# Designing a minibinder against a Bacteroidales lysozyme

The site on this lysozyme, from Bacteroidales, asks two things of a binder at once. Greasy side chains need nonpolar cover, while charged and tyrosine side chains close by want partners of their own. A binder that serves only one group leaves the other unsatisfied.

Target sequence: MSFRIIATFVIFLFSMRVNAQTVMPSEPLSKTITVFELPPFERAVCCIKYYEGLHRKKDYPYVGYGHRLQPGERYSSEMTATESESLLRKDLKELCSLFRPYGKDSLLLAALAYNIGAYKLLGLKDKYPKSTILKKLDSENRNIKNDYVKYCHWRGKKIASIERRRYAEFILLFDS

Starting binder, 70 residues: DEEEEYEKEFIQDTEGFYKGLQEIKRLMKKIKKLIEERGDDPDDEEINKAKKKVILIAMLLNRFLQKDKQ

Here is the predicted structure of the unmutated complex.
């Protein structure tokens, strides 16, 4: 079955379904696809699209699915969903490349960095210490769940919806 | 009522949400293992029962996620 055929089925966890249409299936179980059946990169794209949503003019300086405009970029606040996903995929691939030294953890790190910025993980002299996540991974210690889910604060407060996002990202993308 | 039991366990708080995700992941691994051992028989009751549980839990977690949008 080709990936295009699979992508046309319902994806329950991160689908954009209307709540009133969500029902318990009685028979078509073999035809139903969850996000867990997608390739890992596609899981990350779905997860980011769901949590970021399509940004509009009011979300300046963010466009698309949470892309922060950089100097000289000309992306519109009115990008289509298709254009926005293309930009998201480009950004995510670049972040995966940046974290390539971390092997099978690169996609999880890329998904986190997409939301919080890569330098909060990598460190930046005089601004950010290297993250505990990366320090552990450098030492071949992959017990990083608790460190990962701690990235859930806004203005010093723990935000429960962000914490749930971190748990979802970790379950979907952490390759144990 | 299986749905009512899952609602109580999985969609009350963040701990429940994480448990629901873990259970789906566990069930997906179980389904894969059963298919490898038995073949993908559409009439296999144990495989079908596990698939039904995955769909039920996924639908409940999706409902919870819709409430979570801010």
């Amino acid at each position: 079955m080709s990936f295009r055929i699979i992508a046309t089925f319902v994806i329950f966890l991160f689908s954009m379904r209307v709540n009133a249409q969500t029902v318990m299936p009685s028979e078509p179980l073999s035809k139903t696809i969850t996000v867990f059946e997608l390739p890992p990169f596609e899981r990350a794209v779905c997860c980011i699209k769901y949590y970021e949503g399509l940004h509009r003019k009011k979300d300046y300086p963010y466009v698309g699915y949470g892309h922060r405009l950089q100097p000289g970029e000309r992306y519109s606040s009115e990008m289509t969903a298709t254009e926005s996903e293309s930009l998201l995929r480009k950004d995510l691939k670049e972040l995966c490349s940046l974290f390539r030294p971390y092997g099978k953890d690169s996609l999880l790190l890329a998904a986190l960095a997409y939301n919080i910025g890569a330098y909060k993980l990598l460190g930046l002299k005089d601004k950010y210490p290297k993250s505990t996540i990366l320090k552990k991974l450098d030492s071949e210690n992959r017990n990083i769940k608790n460190d990962y889910v701690k990235y859930c604060h806004w203005r010093g407060k723990k935000i429960a919806s962000i914490e749930r996002r971190r748990y979802a990202e970790f379950i979907l993308l952490f390759d144990s | 009522d299986e749905e009512e039991e899952y609602e109580k366990e999985f969609i009350q708080d963040t701990e429940g949400f994480y448990k629901g995700l873990q259970e789906i992941k566990r069930l997906m691994k179980k389904i894969k293992k059963l298919i490898e051992e038995r073949g993908d028989d559409p009439d296999d009751e144990e495989i079908n029962k596990a698939k039904k549980k995955v769909i039920l839990i996924a639908m409940l977690l999706n409902r919870f996620l819709q409430k979570d949008k801010q």

On the target, Phe12, Leu13, Phe14, Leu29, Phe36, Ala168 and Ile171 supply the nonpolar surface. Glu37, Lys145, Glu163 and Arg164 supply charge, and Tyr50 and Tyr51 can do both jobs. The binder meets them with helices 2 and 3. None of these proteins has been made or tested: structures and outcomes alike are computed, and every effect on binding is a prediction.

## Leu21 to Val, Lys51 to Asn, Ile55 to Trp

In the starting design, Leu21 on helix 2 covers target Leu13, Ala168 and Ile171. On helix 3, Lys51 lies against Leu29, and Ile55 against Phe12 and Leu29. This variant changes all three, and the calculation strongly disfavors it. The model no longer places the binder reliably, so there are no new contacts to read. Valine's smaller side chain may cover less of the nonpolar surface, but the three edits cannot be separated. The starting design stays.

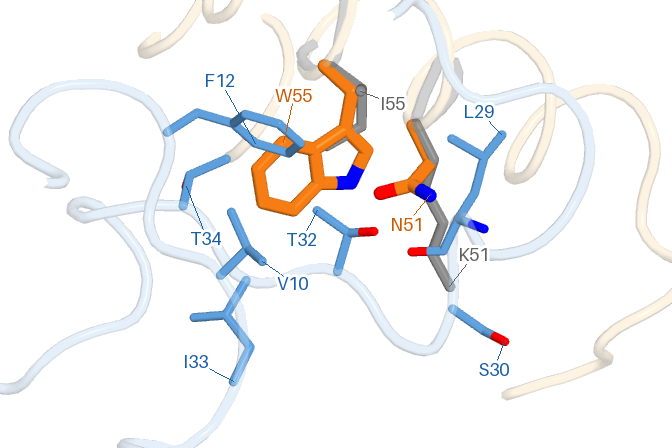
Ile55 to Trp and Lys51 to Asn near target Phe12, Leu29 and Thr32, with the old side chains gray, the new ones orange, the target's residues blue, and the variant laid onto the earlier design's pose. Dashes in these pictures mark polar contacts in a single prediction; some don't hold up in repeat predictions, and the text doesn't count them.

## Leu65 to Glu

Leu65, late in helix 3, touches target Phe14 and Tyr50, and its backbone hydrogen-bonds to Tyr50. The variant puts a glutamate there and changes nothing else. Computed binding stays about level. Glu65 forms a salt bridge with target Arg164, but the leucine's contacts go, as do Thr14's hydrogen bond to Arg164, Asp68's contact with Ser161 and Lys69's with Tyr50. The new charge pairing probably offsets those losses without exceeding them. The edit is not kept.

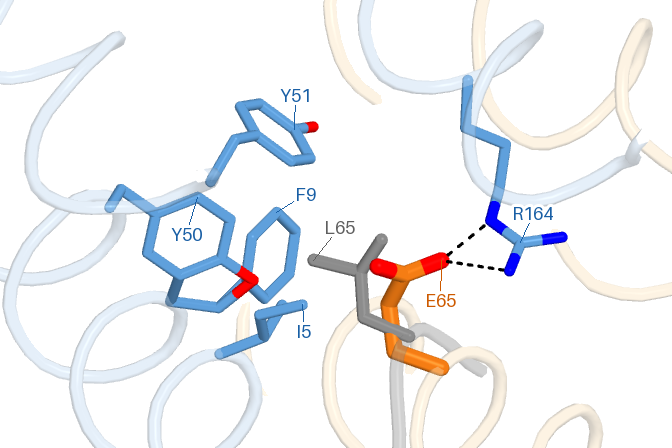
Leu65 to Glu near target Tyr50, Tyr51 and Arg164, with the old binder laid onto the new pose.

## Lys25 to Arg, Asn62 to Gln, Leu65 to Glu

Here the same glutamate arrives with two companions. Lys25 on helix 2 rests on target Phe36, and Asn62 on helix 3 only grazes Phe12, Leu13 and Phe14. The calculation favors this variant, which becomes the best design so far, carrying all three edits. Arg25 reaches Ile171 as well as Phe36. Gln62 hydrogen-bonds to the backbone of Phe12, Leu13 and Ser15, and Glu65 now hydrogen-bonds to Tyr50 and Tyr51 while pairing with Arg164. Since glutamate alone made no difference, the gain seems to need at least one companion; which one is unresolved.

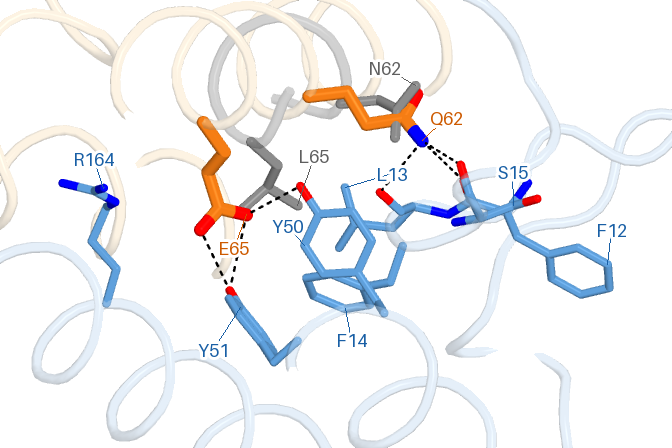
Leu65 to Glu and Asn62 to Gln near target Leu13, Ser15, Tyr50, Tyr51 and Arg164.

## Leu21 to Phe

Leu21 now covers target Ala168 and Ile171. The variant swaps it for the larger, aromatic phenylalanine, and computed binding goes down. Phe21 gathers more neighbors, touching Phe9, Phe12, Phe36, Ile171 and Leu172, but the binder shifts on the target. Ile24 leaves Phe36, Gln62 leaves Leu13 and Glu65 leaves the side of Tyr51. The ring is probably too bulky for the earlier placement. Leu21 stays.

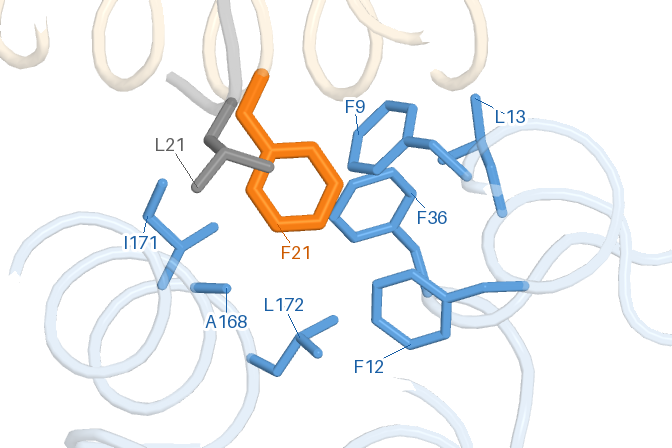
Leu21 to Phe near target Phe9, Phe12, Phe36, Ala168 and Ile171.

## Phe17 to Met, Ile55 to Gln, Glu65 to Asp

Phe17 on helix 2 lies against target Arg164, Ile55 touches Thr32, and Glu65 holds Tyr50, Tyr51 and Arg164. With all three replaced, the variant is strongly disfavored by the calculation, and its placement is too uncertain to yield contacts. Aspartate keeps the negative charge but is shorter, so it may not reach the same partners. The other two edits could matter just as much. None is kept.

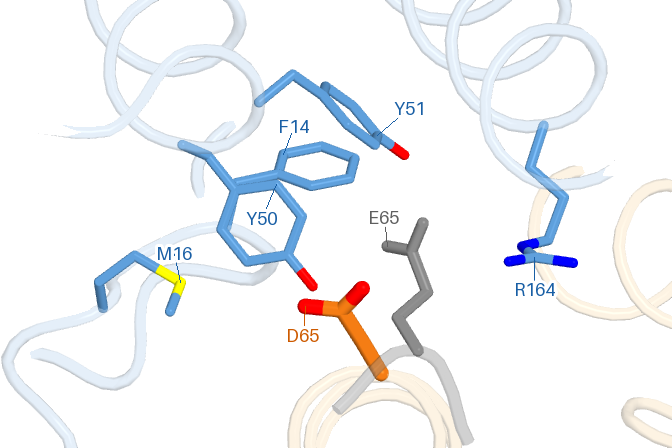
Glu65 to Asp near target Tyr50, Tyr51 and Arg164, with the variant laid onto the earlier design's pose.

## Tyr18 to Arg, Ile24 to Met, Pro42 to Met

Tyr18 on helix 2 touches target Lys145, Tyr167 and Ile171. Ile24, further along, meets Phe36, while Pro42, in a loop, has no steady contact. Computed binding drops sharply when all three change, and no dependable interface remains. Arginine brings a positive charge towards positively charged Lys145, a likely source of repulsion, though the other edits may contribute. The best design so far is unchanged.

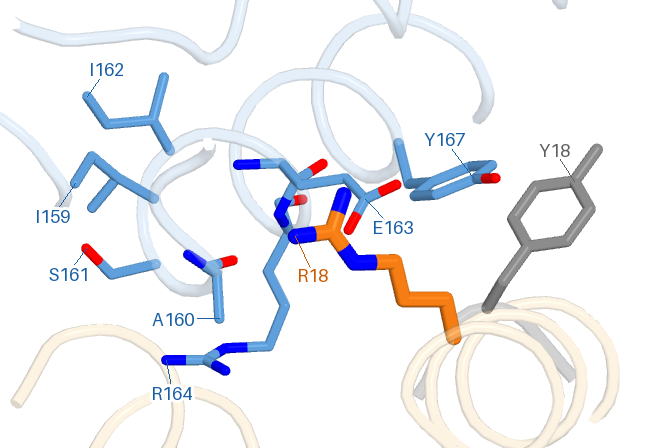
Tyr18 to Arg near target Glu163, Arg164 and Tyr167, with the variant laid onto the earlier design's pose.

## Arg25 to Lys, Lys51 to Met, Met59 to Asp

Arg25 spans target Phe36 and Ile171, Lys51 lightly meets Leu29 and Ser30, and Met59 on helix 3 touches Val23. This variant edits each of them and is disfavored by the calculation. Lys25 keeps both of arginine's neighbors, and Met51 gains firmer contact with Leu29 and Thr32. Asp59, however, loses Val23, and the whole pose moves. A charged aspartate is a poor match for nonpolar Val23, which may be part of the cost. All three edits are dropped.

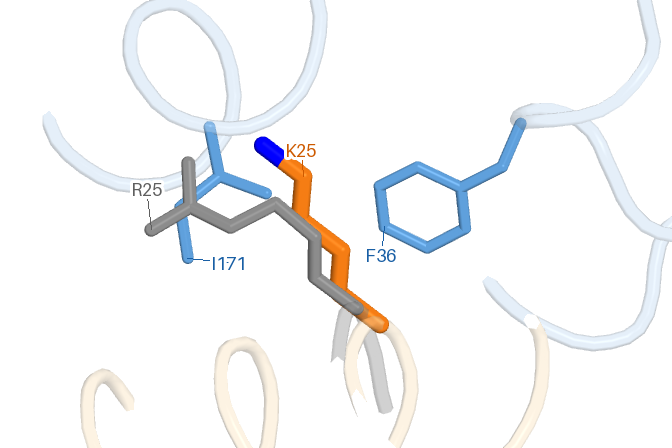
Arg25 to Lys near target Phe36 and Ile171.

## Tyr18 to Leu, Lys51 to His, Gln66 to His

Tyr18 is edited again, this time to a nonpolar residue, together with Lys51 and with Gln66, a helix 3 residue that has no steady contact. The variant falls far below the best design so far in computed binding, and the binder cannot be placed with confidence. Leucine lacks tyrosine's aromatic ring and hydroxyl, which may leave Lys145 and Tyr167 poorly matched. The two histidines keep that from being a clean test. The tyrosine stays.

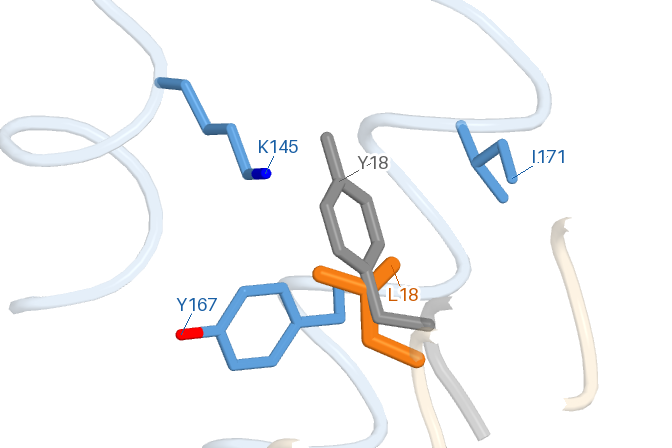
Tyr18 to Leu near target Lys145, Tyr167 and Ile171.

## Leu61 to Asn

Leu61 on helix 3 makes only slight contact with target Leu13. Asparagine replaces it, alone. The calculation disfavors the change. Asn61 has no steady contact, and the pose shifts, although Glu65 gains contact with Arg164. A polar amide is presumably less suited than leucine to nonpolar surroundings. Leu61 is retained.

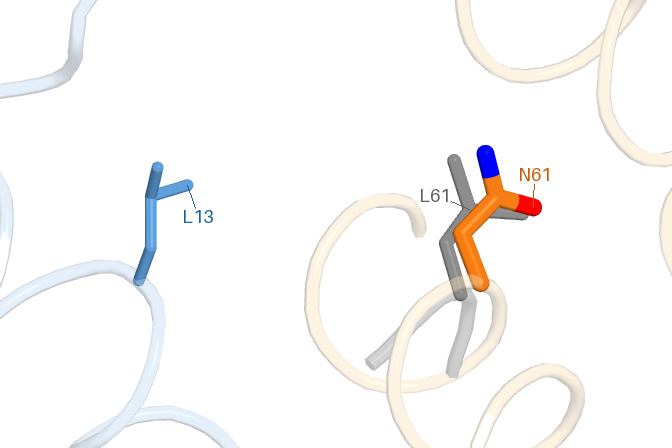
Leu61 to Asn near target Leu13.

## Met28 to Phe

Met28, on helix 2, lies against target Glu37. The single edit here is to phenylalanine, and computed binding goes down. Phe28 turns to Leu29 and Thr34, and the shifted binder gains contacts from Ile31 to Leu29 and from Ile35 to Ser30, plus a hydrogen bond from Asp40 to Ser30. Against that, Ile24 loses Phe36, Gln62 loses Leu13 and Glu65 loses contact with Tyr50. The rigid ring probably forces a move that costs more than it brings. Met28 stays.

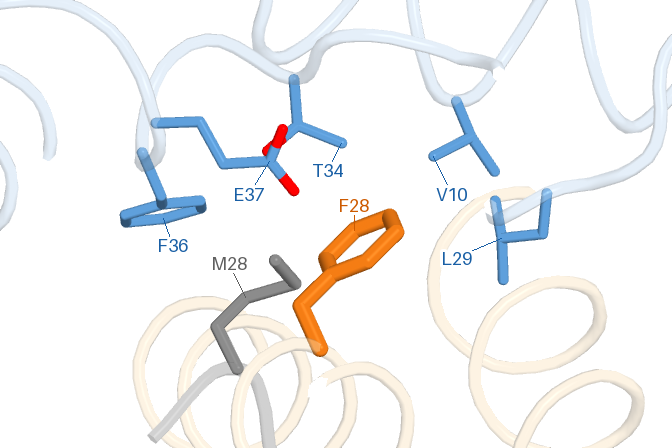
Met28 to Phe near target Leu29, Thr34, Phe36 and Glu37.

## Met28 to Arg, Asn48 to Leu, Val54 to Thr

This variant gives position 28 a positive charge near target Glu37. It also edits two helix 3 residues: Asn48, which has no steady contact, and Val54, which brushes Thr34. It is strongly disfavored by the calculation. Opposite charge might suggest a good match for Glu37, but no reliable pose supports one. With no contacts to compare, the cause stays open, and the best design so far stands.

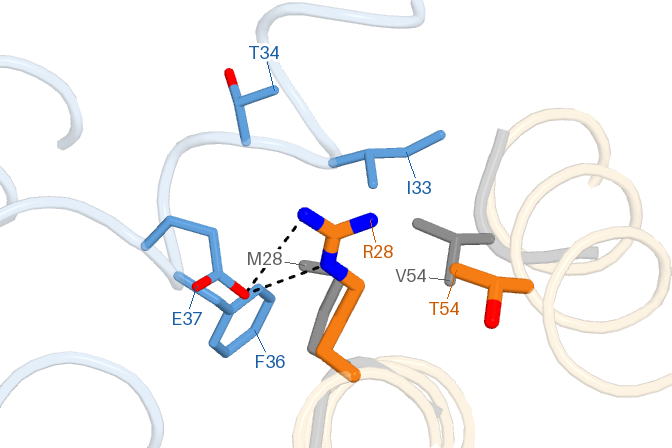
Met28 to Arg and Val54 to Thr near target Thr34, Phe36 and Glu37.

## Thr14 to Asp, Gln62 to Leu, Glu65 to Leu

Thr14, near the start of helix 2, touches target Glu163, Arg164 and Tyr167. Gln62 and Glu65 hold the hydrogen bonds and salt bridge described earlier. Replacing all three sends computed binding down sharply, with no trustworthy placement. Leucine at 62 and 65 cannot make those side-chain polar interactions, which plausibly hurts, while Asp14's share is unknown. Nothing is carried forward.

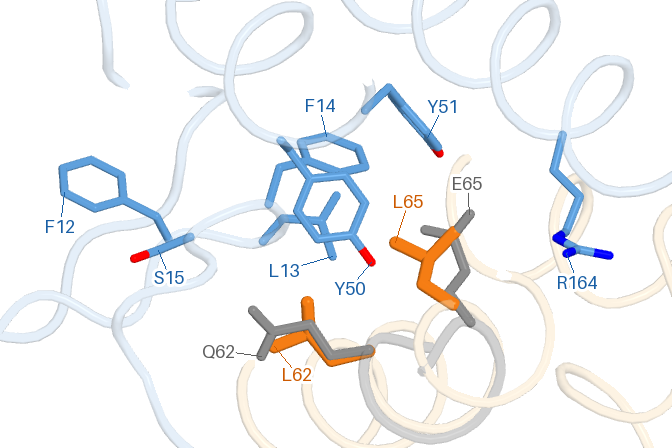
Glu65 to Leu and Gln62 to Leu near target Leu13, Ser15, Tyr50, Tyr51 and Arg164, with the variant laid onto the earlier design's pose.

## Thr14 to Pro

The same threonine is now edited alone, to proline. The calculation favors the variant, and it becomes the best design so far, with Pro14 carried forward. Proline keeps Glu163, Arg164 and Tyr167 and adds target Ala160, while the binder settles into a somewhat different pose. The likely benefit is a nonpolar side chain suited to Ala160.

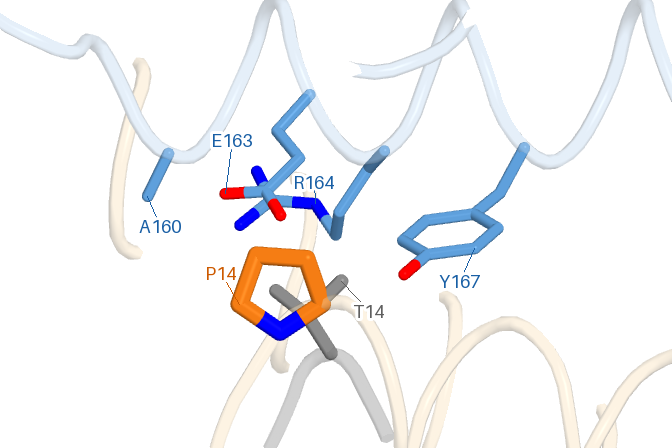
Thr14 to Pro near target Ala160, Glu163, Arg164 and Tyr167.

## Gln22 to Leu, Arg25 to Tyr, Lys32 to Gln

All three residues lie on helix 2. Gln22 touches target Ile171, and Arg25 touches Phe36 and Ile171. In the current pose, Lys32 forms a salt bridge with Glu37 and hydrogen-bonds to the backbone of Thr32. The variant is strongly disfavored by the calculation. Leu22 keeps Ile171, but Tyr25 retains only Phe36 and Gln32 has no steady contact. Neutral glutamine cannot replace the salt bridge, a probable part of the loss. The edits are set aside.

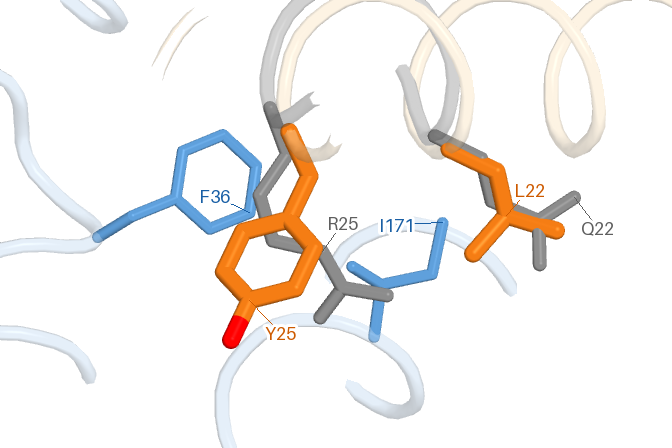
Arg25 to Tyr and Gln22 to Leu near target Phe36 and Ile171.

## Glu15 to Ile, Leu61 to Ile, Asp68 to Glu

Glu15 on helix 2 grazes target Tyr167, Leu61 now meets Phe9, and Asp68 on helix 3 pairs with Arg164. Computed binding falls a long way with these edits. Yet Ile15 and Ile61 keep their neighbors, and Glu68 keeps the salt bridge, though with less contact around it. Elsewhere, Phe17 gains Ala168, Pro14 loses Ala160 and Glu65 loses its hydrogen bond to Tyr51. These modest changes do not explain so large a drop. The earlier residues stay.

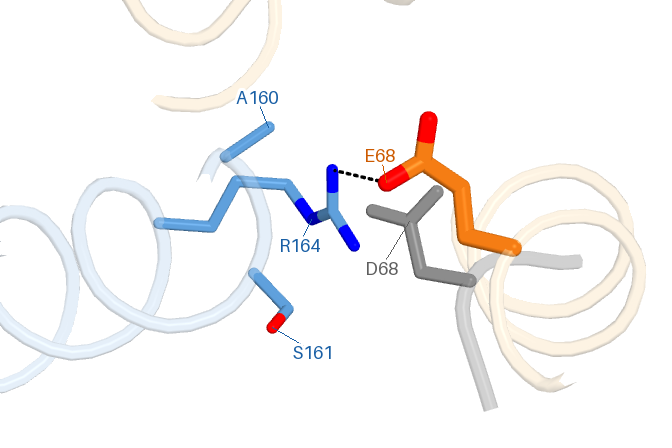
Asp68 to Glu near target Ala160, Ser161 and Arg164.

## Lys32 to Gln, Leu61 to Ala, Glu65 to Leu

This variant edits Lys32, partner of target Glu37; Leu61, which touches Phe9; and Glu65, which pairs with Arg164 and hydrogen-bonds to Tyr50 and Tyr51. It is strongly disfavored by the calculation, and its pose is unreliable. Two charged side chains become neutral, so two salt bridges are no longer possible, a likely contributor beside the trimmed leucine. The best design so far does not change.

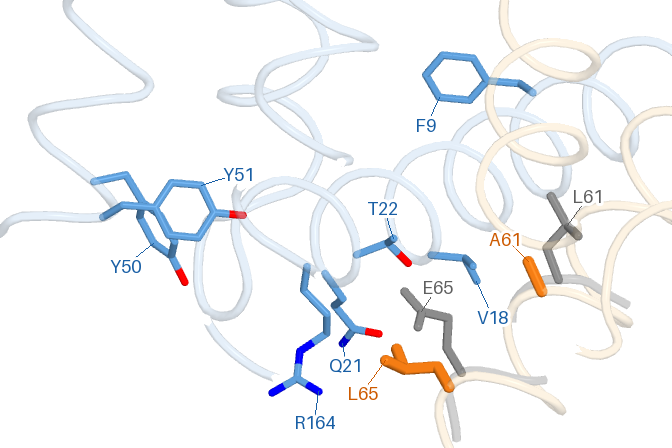
Glu65 to Leu and Leu61 to Ala near target Phe9, Tyr50, Tyr51 and Arg164.

## Phe10 to Tyr, Phe64 to Val, Gln66 to Glu

Phe10 on helix 1 and Gln66 on helix 3 have no steady target contact, while Phe64 on helix 3 lies against Arg164. With all three changed, computed binding goes up, and the variant becomes the best design so far, carrying Tyr10, Val64 and Glu66. Val64 still touches Arg164, the other two new residues remain without steady contact, and Asp68 loses some contact with Arg164. The contacts do not account for the gain, nor show which edit matters.

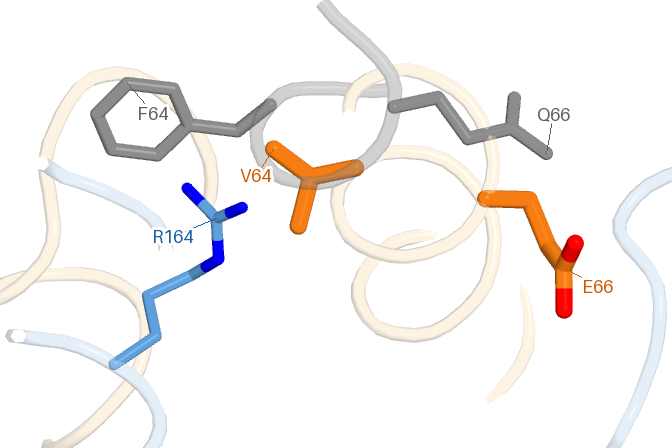
Phe64 to Val and Gln66 to Glu near target Arg164.

## Asp1 to Ser, Gln12 to Lys, Met28 to Leu

Asp1 and Gln12 sit in loops without steady contact, and Met28 now touches target Thr34. The variant edits all three and comes out about even with the best design so far. Leu28 keeps Thr34 and adds Phe36, while the loop residues still touch nothing steadily. One similar-sized nonpolar side chain replacing another may explain why so little changes. The edits are not adopted.

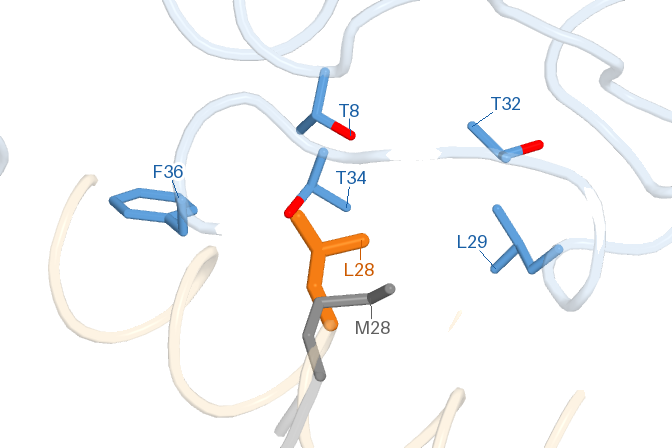
Met28 to Leu near target Leu29, Thr34 and Phe36.

## The final design

The overall best is the variant that added Tyr10, Val64 and Glu66 to Pro14, Arg25, Gln62 and Glu65. The calculation favors it over the starting design by a large margin, with a confident predicted interface.

Final binder: DEEEEYEKEYIQDPEGFYKGLQEIRRLMKKIKKLIEERGDDPDDEEINKAKKKVILIAMLLQRVEEKDKQ

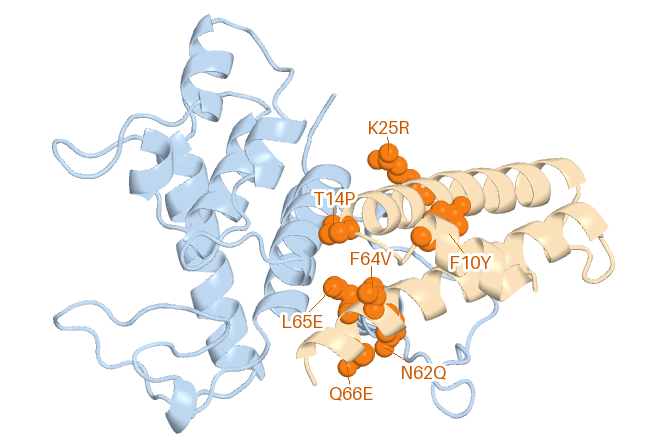
The whole final complex, with the target pale blue, the binder pale orange, and the side chains that differ from the start shown as orange spheres.

## What this target wants from a binder

The predictions favor a nonpolar face on helix 2 flanked by well-placed charges. Position 21 calls for leucine: phenylalanine alone is worse, and valine fails in company. Tyrosine suits position 18, beside target Lys145, Tyr167 and Ile171, though both replacements came with other edits. Proline at 14 is the clearest single gain. At 28, methionine or leucine is predicted to serve, whereas phenylalanine costs binding.

The charges need the right partners. Binder Glu65 and Asp68 both pair with target Arg164, and Lys32 pairs with Glu37. Glu65 pays off only alongside Arg25 and Gln62, and variants that lose it or Lys32 fare badly, always with other edits present. Arg25 bridges Phe36 and Ile171, and in the final model also hydrogen-bonds to the backbone of Ile171. Gln62's contacts are less certain, since they are absent from the final interface.

What to avoid, on these predictions, is asparagine at 61, where leucine does better, and bulky rings at 21 or 28 that shift the whole binder. Valine at 64 is compatible with the best result, but its own contribution remains unproven.